# Side-Chain Swaps in a Nanobody Against a Capnocytophaga Protein

The target is a cyclic nucleotide-binding domain-containing protein from Capnocytophaga.

Target sequence: MLLNYFSSLTPLTEKESALIDSLFVERTFRKRETLWQEGDPCKYFYFVEEGCLKLYKVDDKGGEHIFQFATENHWLTDMRSFQEKTPSLLTAEALEETSTRAITLENLNRLYEEIPALNLVFRKLSERNQQVLQDRILELLSGSAQDCYVSFSKHYPQLIHRLPQTQIAAFLGITPEFFSKMKAQLLRQ

Starting nanobody, numbered sequentially along the chain: EVQLVESGGGLVQTGGSLRLSCTASGSTFNFNVMGWYRQVPGTQYELVAGILSDGLAVYEDSVKGRFTISRDNAKNTLYLQMNSLKPEDTGMYYCAGRSRDSNTASWGQGTQVTVSS

A model of the two together, with the target as the first chain:
Amino acid sequence: MLLNYFSSLTPLTEKESALIDSLFVERTFRKRETLWQEGDPCKYFYFVEEGCLKLYKVDDKGGEHIFQFATENHWLTDMRSFQEKTPSLLTAEALEETSTRAITLENLNRLYEEIPALNLVFRKLSERNQQVLQDRILELLSGSAQDCYVSFSKHYPQLIHRLPQTQIAAFLGITPEFFSKMKAQLLRQ
Amino acid sequence: EVQLVESGGGLVQTGGSLRLSCTASGSTFNFNVMGWYRQVPGTQYELVAGILSDGLAVYEDSVKGRFTISRDNAKNTLYLQMNSLKPEDTGMYYCAGRSRDSNTASWGQGTQVTVSS
Repeated sequence: MLLNYFSSLTPLTEKESALIDSLFVERTFRKRETLWQEGDPCKYFYFVEEGCLKLYKVDDKGGEHIFQFATENHWLTDMRSFQEKTPSLLTAEALEETSTRAITLENLNRLYEEIPALNLVFRKLSERNQQVLQDRILELLSGSAQDCYVSFSKHYPQLIHRLPQTQIAAFLGITPEFFSKMKAQLLRQ
Repeated sequence: EVQLVESGGGLVQTGGSLRLSCTASGSTFNFNVMGWYRQVPGTQYELVAGILSDGLAVYEDSVKGRFTISRDNAKNTLYLQMNSLKPEDTGMYYCAGRSRDSNTASWGQGTQVTVSS
């Protein structure tokens, strides 16, 4: 629940909770439905209440590159497209039936003005996301695909059994065929 | 197998600029992540900057605001624009990238950057 997410991070009055609930709209998506496509602006910042989303790009050879998964209590957007109102370079898609609470930039700015404590909440979220990106780039360049898989397993244990193996491979930046070979080798160790 | 070749290194005075290039030869430029490392002899490699295929980039704190990483997929080229160079930026600079078919990153042979006082 969206309000439980915020109240776990900062105290909220009943009036503040009602404002949050009024400015976030419900958005639901069927499996494989896109939230937006590459070339379209991303109009919302999405909070996942139930389900799973991916943020990805397809290269010229049909290879999928997944940059983020978002499942329950996680956020998803293309921040540059959302804030600058420019076309997104990425596509967002539901991997299963997904329910979200979504907010426009304008209404998010109203929340910052009316509930100043939310500035700290979203600043901490942004700082954490930047650290995750830095760690991921370091692992991809300095480590092995096996190290990246072990790291994924530790950080997203609920997703290992929930996601298709081809989607995990796309997140790790390897082909499904290489992923299968890599996992077979790990089991023999 | 993709071969990475760096160029653009050289001798420059403090406060100067250099632009490093890294070109992939032999096959497609399908790296999901690329980056620049540097090393002063006798030290460990340091990630200077990294970039994902969508253009999201990270920088080592000491170069943030002075260096810019970019990639041009059409030209199979990774760039590092280095401005306001300091003597402590002196080192061998390596291009690295990891393709989807590899367990580990591919590395170039390096290009020397020397910043004089």

All structures and outcomes here come from computed predictions, not from measurements of affinity.

## 1. Asn103→Ser

Set against the starting design, the Asn103→Ser mutant is a weaker predicted binder. In CDR3, Asn103 hydrogen-bonds to the backbone of target Ala145 and rests against target Phe178. Serine may be too short to preserve this arrangement, although the mutant cannot be placed reliably enough to tell. The starting sequence remains the working design.

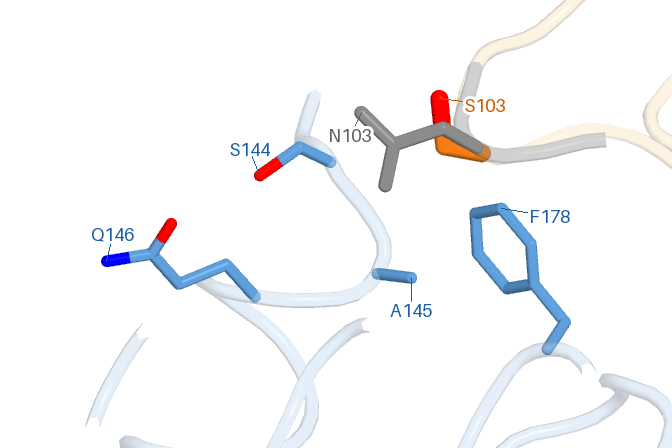
Asn103→Ser near target Ala145 and Phe178, with the old side chain gray, the new one orange and target residues blue. Throughout, dashed lines are the polar contacts of just the one model drawn; the text counts only contacts that most of the models share.

## 2. Arg98→Asp and Asn103→His

The mutant with Arg98→Asp and Asn103→His looks like a step backward in predicted binding. CDR3's Arg98 lies against target Leu140 and hydrogen-bonds to the backbone of target Leu172. Aspartate shortens this side chain and reverses its charge, while histidine puts a ring in place of Asn103's amide. No dependable binding geometry emerges, and either swap could be responsible. Neither is kept.

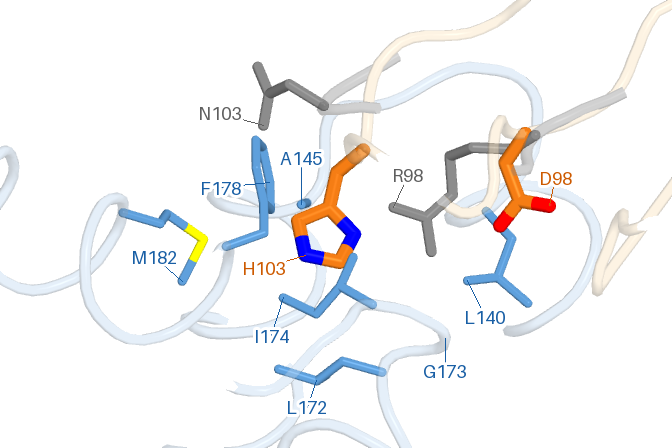
Arg98→Asp and Asn103→His, overlaid on the earlier pose near target Leu140, Ala145, Leu172 and Phe178.

## 3. Val33→Leu and Arg98→Asn

With Val33→Leu and Arg98→Asn, predicted binding moves downward. Val33, in CDR1, sits on a hydrophobic patch formed by target Ile137, Leu140 and Leu141. Leucine might crowd that patch, and asparagine might fall short of the target backbone that Arg98 reaches. The new contacts are uncertain, and both swaps are dropped.

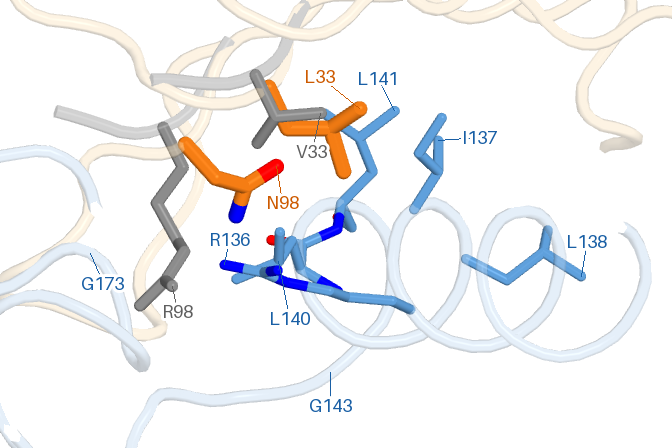
Val33→Leu and Arg98→Asn, superimposed on the earlier pose beside target Ile137, Leu140 and Leu141.

## 4. Asn32→Leu and Ser102→Tyr

Compared with the working design, the mutant carrying Asn32→Leu and Ser102→Tyr is expected to bind more weakly. Asn32 in CDR1 only grazes target His65, Leu172 and Gly173, as Ser102 in CDR3 does target Ile174 and Phe178. Such light contacts do not explain the decline, and the mutant's placement is unresolved. The working design stands.

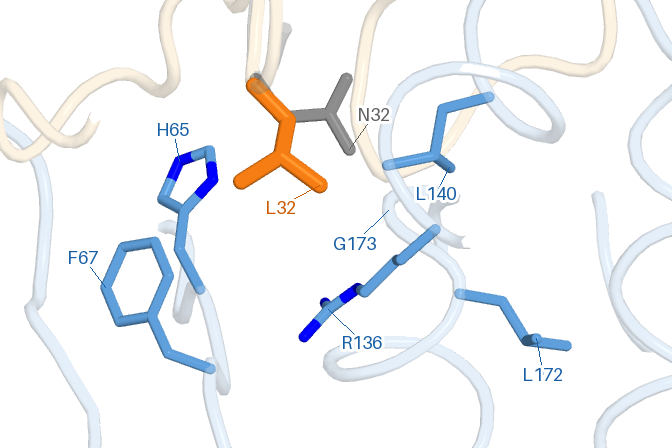
Asn32→Leu, laid onto the earlier pose near target His65, Leu172 and Gly173.

## 5. Asn30→Asp and Tyr59→Asp

Together, Asn30→Asp and Tyr59→Asp look like an improvement in predicted binding. In CDR1, Asn30 has no lasting target contact, and its replacement merely brushes target His65. In CDR2, position 59 skims target Gln134 both before and after. The nanobody becomes more negative, but its contacts offer no clear reason for the gain. Both swaps enter the working design.

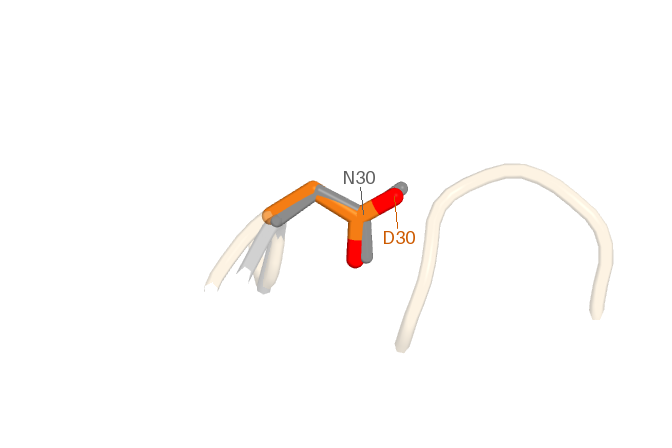
Asn30→Asp, with no target residue near enough to be drawn.

## 6. Thr104→Arg

For Thr104→Arg, the predicted direction of binding is upward. Old and new side chains alike lie against target Ser144, so the contact changes fall outside this CDR3 position. In CDR2, Ser53 gains a hydrogen bond to target His65, while Leu52 loses contact with target Leu133. This suggests that the nanobody settles a little differently on the target. Arg104 is carried forward.

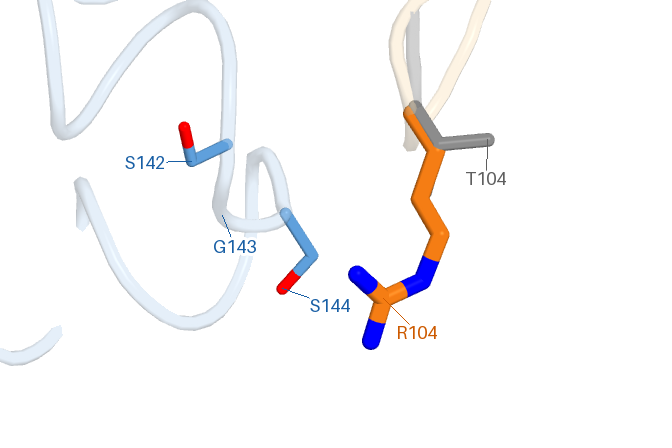
Thr104→Arg beside target Ser142, Gly143 and Ser144.

## 7. Gly35→Lys and Arg100→Ala

Against the updated working design, the mutant with Gly35→Lys and Arg100→Ala is a far weaker predicted binder. CDR3's Arg100 spans target Gly63 and the Gly173–Thr175 loop, hydrogen-bonding to the backbone of target Glu64 and pairing its own backbone with that of Thr175. Alanine has no comparable reach. Meanwhile, lysine may not fit where the tiny Gly35 approaches target Leu141. The model gives no trustworthy complex, and both swaps are discarded.

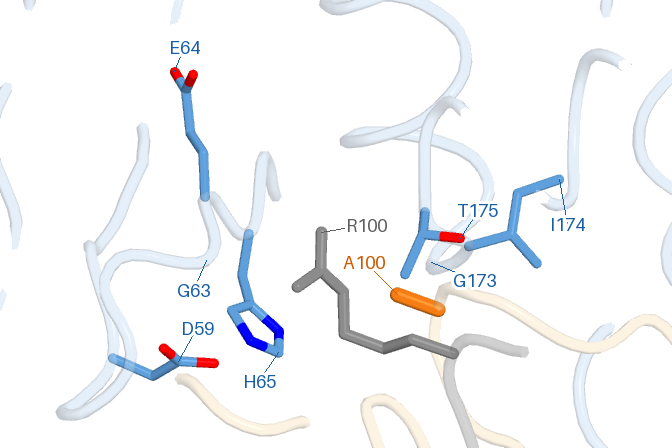
Arg100→Ala, overlaid on the earlier pose near target Gly63, Glu64 and Gly173–Thr175.

## 8. Ser53→His and Arg98→Leu

The combination of Ser53→His and Arg98→Leu looks like a large step backward in modelled binding. In the working design, Ser53 hydrogen-bonds to target His65, and Arg98 to the backbone of target Leu140 and Leu172. A leucine side chain cannot donate hydrogen bonds, and histidine needs more room than serine. Either could matter, but the mutant's orientation is uncertain. Neither swap is retained.

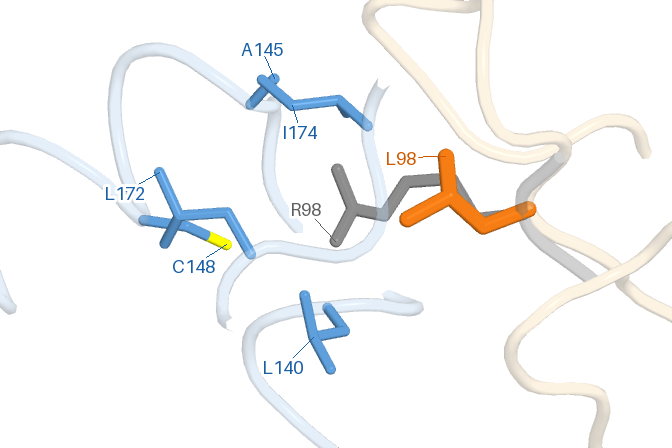
Arg98→Leu among target Leu140, Ala145 and Leu172.

## 9. Ser53→Thr and Arg100→Val

With Ser53→Thr and Arg100→Val, predicted binding falls steeply. Threonine keeps a hydroxyl that could serve target His65, though it adds a methyl group. Valine is the more drastic change, offering a short, branched group where arginine stretches along the target's Gly173–Thr175 loop. No convincing pose results, and the effects cannot be separated. The working design is unchanged.

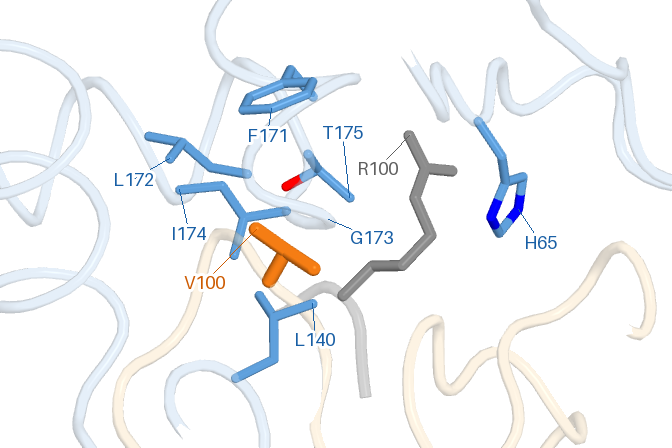
Arg100→Val, superimposed on the earlier pose near target His65 and Gly173–Thr175.

## 10. Arg100→Leu

The Arg100→Leu mutant is predicted to bind far more weakly than the working design. Here a change at position 100 is enough by itself to leave the complex poorly defined. Leucine supplies hydrophobic bulk, but its side chain cannot hydrogen-bond to the backbone of target Glu64. The site appears to favor arginine's length, its charged tip, or both. Arg100 stays.

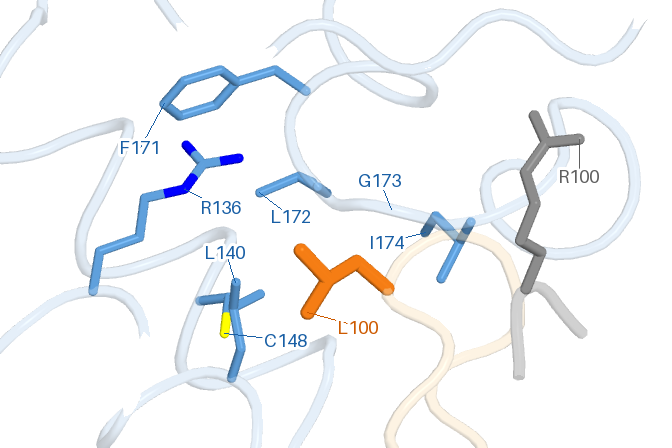
Arg100→Leu, laid onto the earlier pose near target Leu140 and Phe171–Ile174.

## 11. Asn32→Tyr and Asp54→Tyr

The mutant with Asn32→Tyr and Asp54→Tyr looks like a large improvement in predicted binding. In the working design, Asn32 rests only on target Gly173. Tyr32 keeps that contact and extends to target His65, Phe67, Leu140 and Leu172. It also hydrogen-bonds to target Arg136 and the backbone of target Ile66 and Phe171. A ring tipped with a hydroxyl seems well suited to this partly nonpolar, partly polar site.

In CDR2, Asp54 touches target Phe67 and Leu90, whereas Tyr54 lies against target Lys57, Asp59, His65 and Phe67. Elsewhere, binder Glu60 gains a hydrogen bond to target Gln134, and binder Leu56 shifts from target Leu133 to Phe67. There are possible costs: binder Thr28 leaves target Lys61, and binder Asp30 approaches the similarly charged target Asp59. Both tyrosines join the working design, though neither can be credited alone.

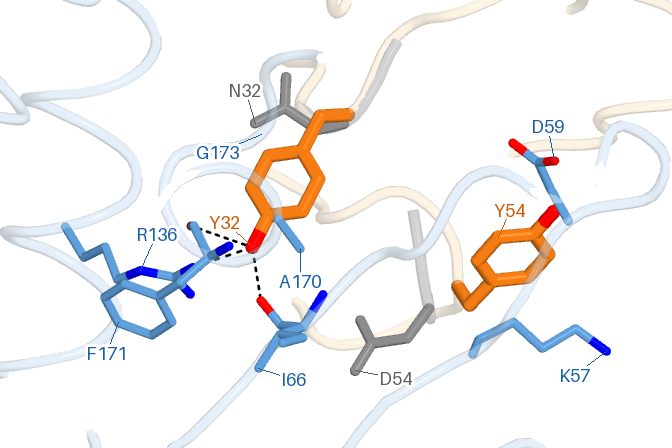
Asn32→Tyr and Asp54→Tyr with target Lys57, Asp59, Ile66, Arg136 and Phe171.

## 12. Arg100→Glu and Ser102→Gly

For Arg100→Glu with Ser102→Gly, the computed direction of binding is sharply downward. Glu100 retains contact with target Gly173 and Ile174 and the backbone pairing with target Thr175, but no longer leans on target Gly63, His65 or Thr175. Its negative charge may be unwelcome near target Asp59 and Glu64.

Of Ser102's faint contacts with target Ala145, Ile174 and Phe178, glycine keeps only Ile174. Binder Tyr32 also loses target Phe67, and binder Asn103 its hydrogen bond to the backbone of target Gln146. Both swaps are rejected.

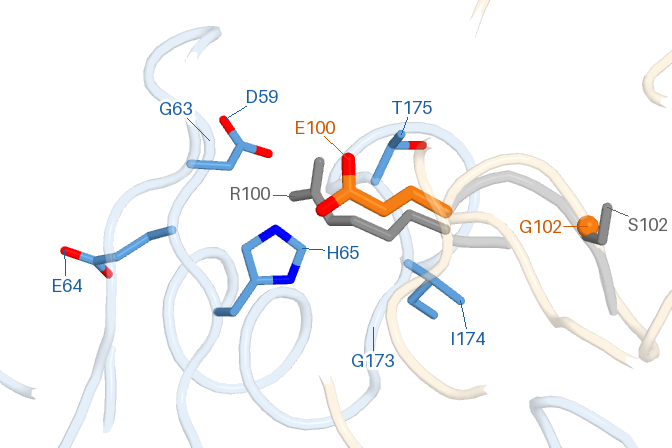
Arg100→Glu and Ser102→Gly near target Asp59, Gly63–His65 and Gly173–Thr175.

## 13. Tyr32→Phe and Arg100→Phe

Relative to the working design, the mutant with Tyr32→Phe and Arg100→Phe is a weaker predicted binder. Lacking the hydroxyl, Phe32 makes none of tyrosine's hydrogen bonds and touches only target Leu140 and Gly173. Phe100 still covers target His65 and Gly173–Thr175, but loses target Gly63 and the backbone pairing with Thr175.

CDR2 adjusts too: Ser53 loses its bond to target His65, Tyr54 trades target Lys57 for Leu89 and Leu90, and Leu56 regains target Leu133. The added nonpolar contact apparently does not repay these losses. Neither phenylalanine is kept.

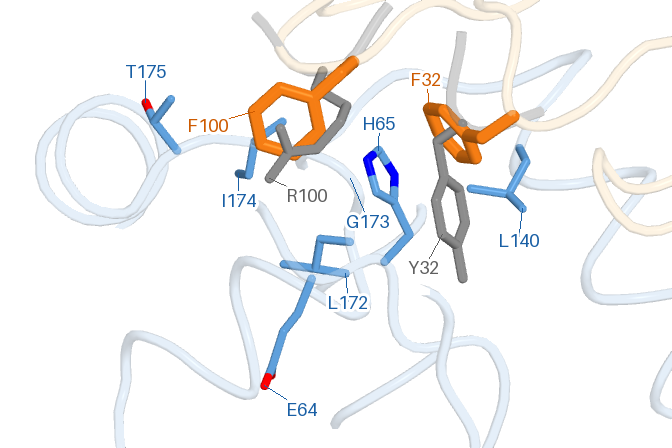
Tyr32→Phe and Arg100→Phe beside target His65, Leu140 and Gly173–Thr175.

## 14. Tyr32→Trp and Leu52→Arg

Pairing Tyr32→Trp with Leu52→Arg looks like a major setback for predicted binding. Tryptophan is bulkier than tyrosine and has no hydroxyl to offer target Arg136 or the nearby backbone. Arginine introduces charge where Leu52 meets the hydrophobic target residues Phe67 and Ile137. Either mismatch is plausible, but the mutant has no well-defined placement to confirm it. Tyr32 and Leu52 remain.

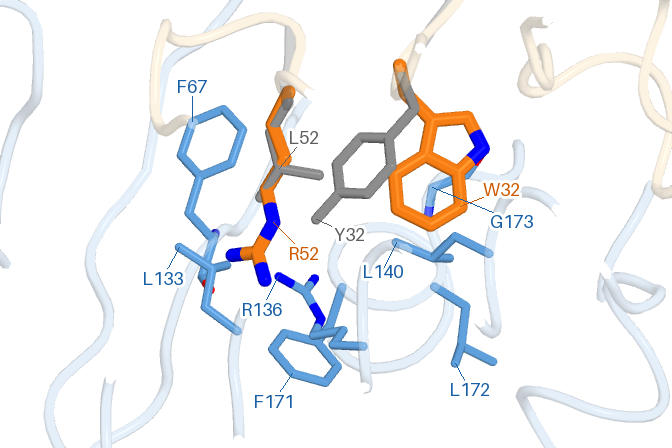
Tyr32→Trp and Leu52→Arg, overlaid on the earlier pose near target Phe67, Leu133, Arg136 and Leu140.

## 15. Arg100→Asn

With Arg100→Asn, predicted binding drops sharply. Arg100 fits against target Gly63, His65 and Gly173–Thr175, whereas Asn100 only skims target Asp59, Gly63–His65 and Gly173 and loses the backbone pairing with Thr175. Binder Asp30 gains a salt bridge to target Lys61, and binder Leu56 touches target Leu133, but these do not compensate. Polarity alone seems insufficient at position 100, and the swap is dropped.

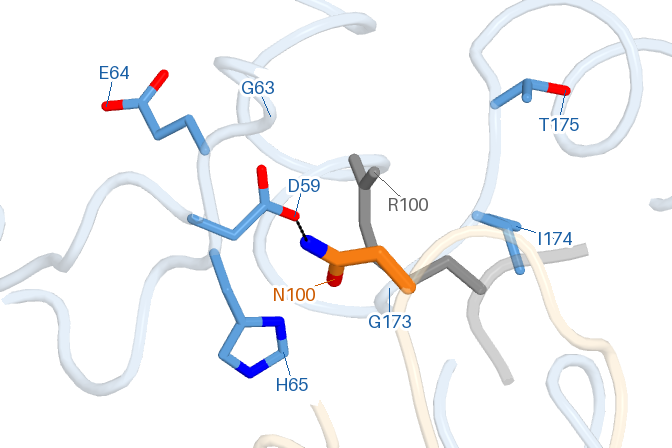
Arg100→Asn near target Asp59, Gly63–His65 and Gly173–Thr175.

## The final design and what the target favors

The best design carries Asn30→Asp, Asn32→Tyr, Asp54→Tyr, Tyr59→Asp and Thr104→Arg, and is predicted to bind far better than the start.

Final sequence: EVQLVESGGGLVQTGGSLRLSCTASGSTFDFYVMGWYRQVPGTQYELVAGILSYGLAVDEDSVKGRFTISRDNAKNTLYLQMNSLKPEDTGMYYCAGRSRDSNRASWGQGTQVTVSS

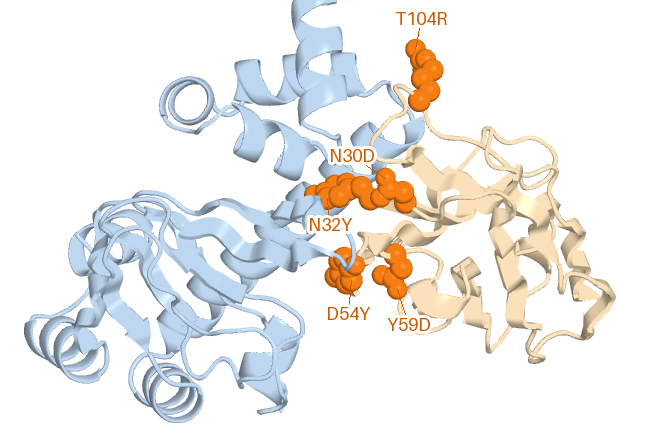
The whole final complex, with the target pale blue, the binder pale orange and side chains that differ from the start as orange spheres.

The predictions favor a largely hydrophobic surface against the target's Leu133–Leu141 helical stretch, supplied by binder Val33, Tyr37, Leu47, Leu52 and Val58. Beside it, they favor tyrosines at binder positions 32 and 54, introduced together: the first combines ring contact with hydrogen bonding, and the second covers the target's strands. Binder Arg104 and the Asp30 and Asp59 pair also help, for less evident reasons.

In CDR3, the predictions prefer side chains that reach the target's backbone. The clearest case is Arg100, long and positively charged, for which neither leucine nor asparagine substitutes. Asn103 is preferred to serine, and Arg98 appears worth preserving, although it is never changed alone.

The swaps to avoid are chiefly those that shorten these CDR3 residues or remove their charge. On the less direct evidence of paired swaps, the predictions also disfavor removing the hydroxyl of binder Tyr32 and placing charged side chains at binder positions 35 and 52, beside the target's hydrophobic patch.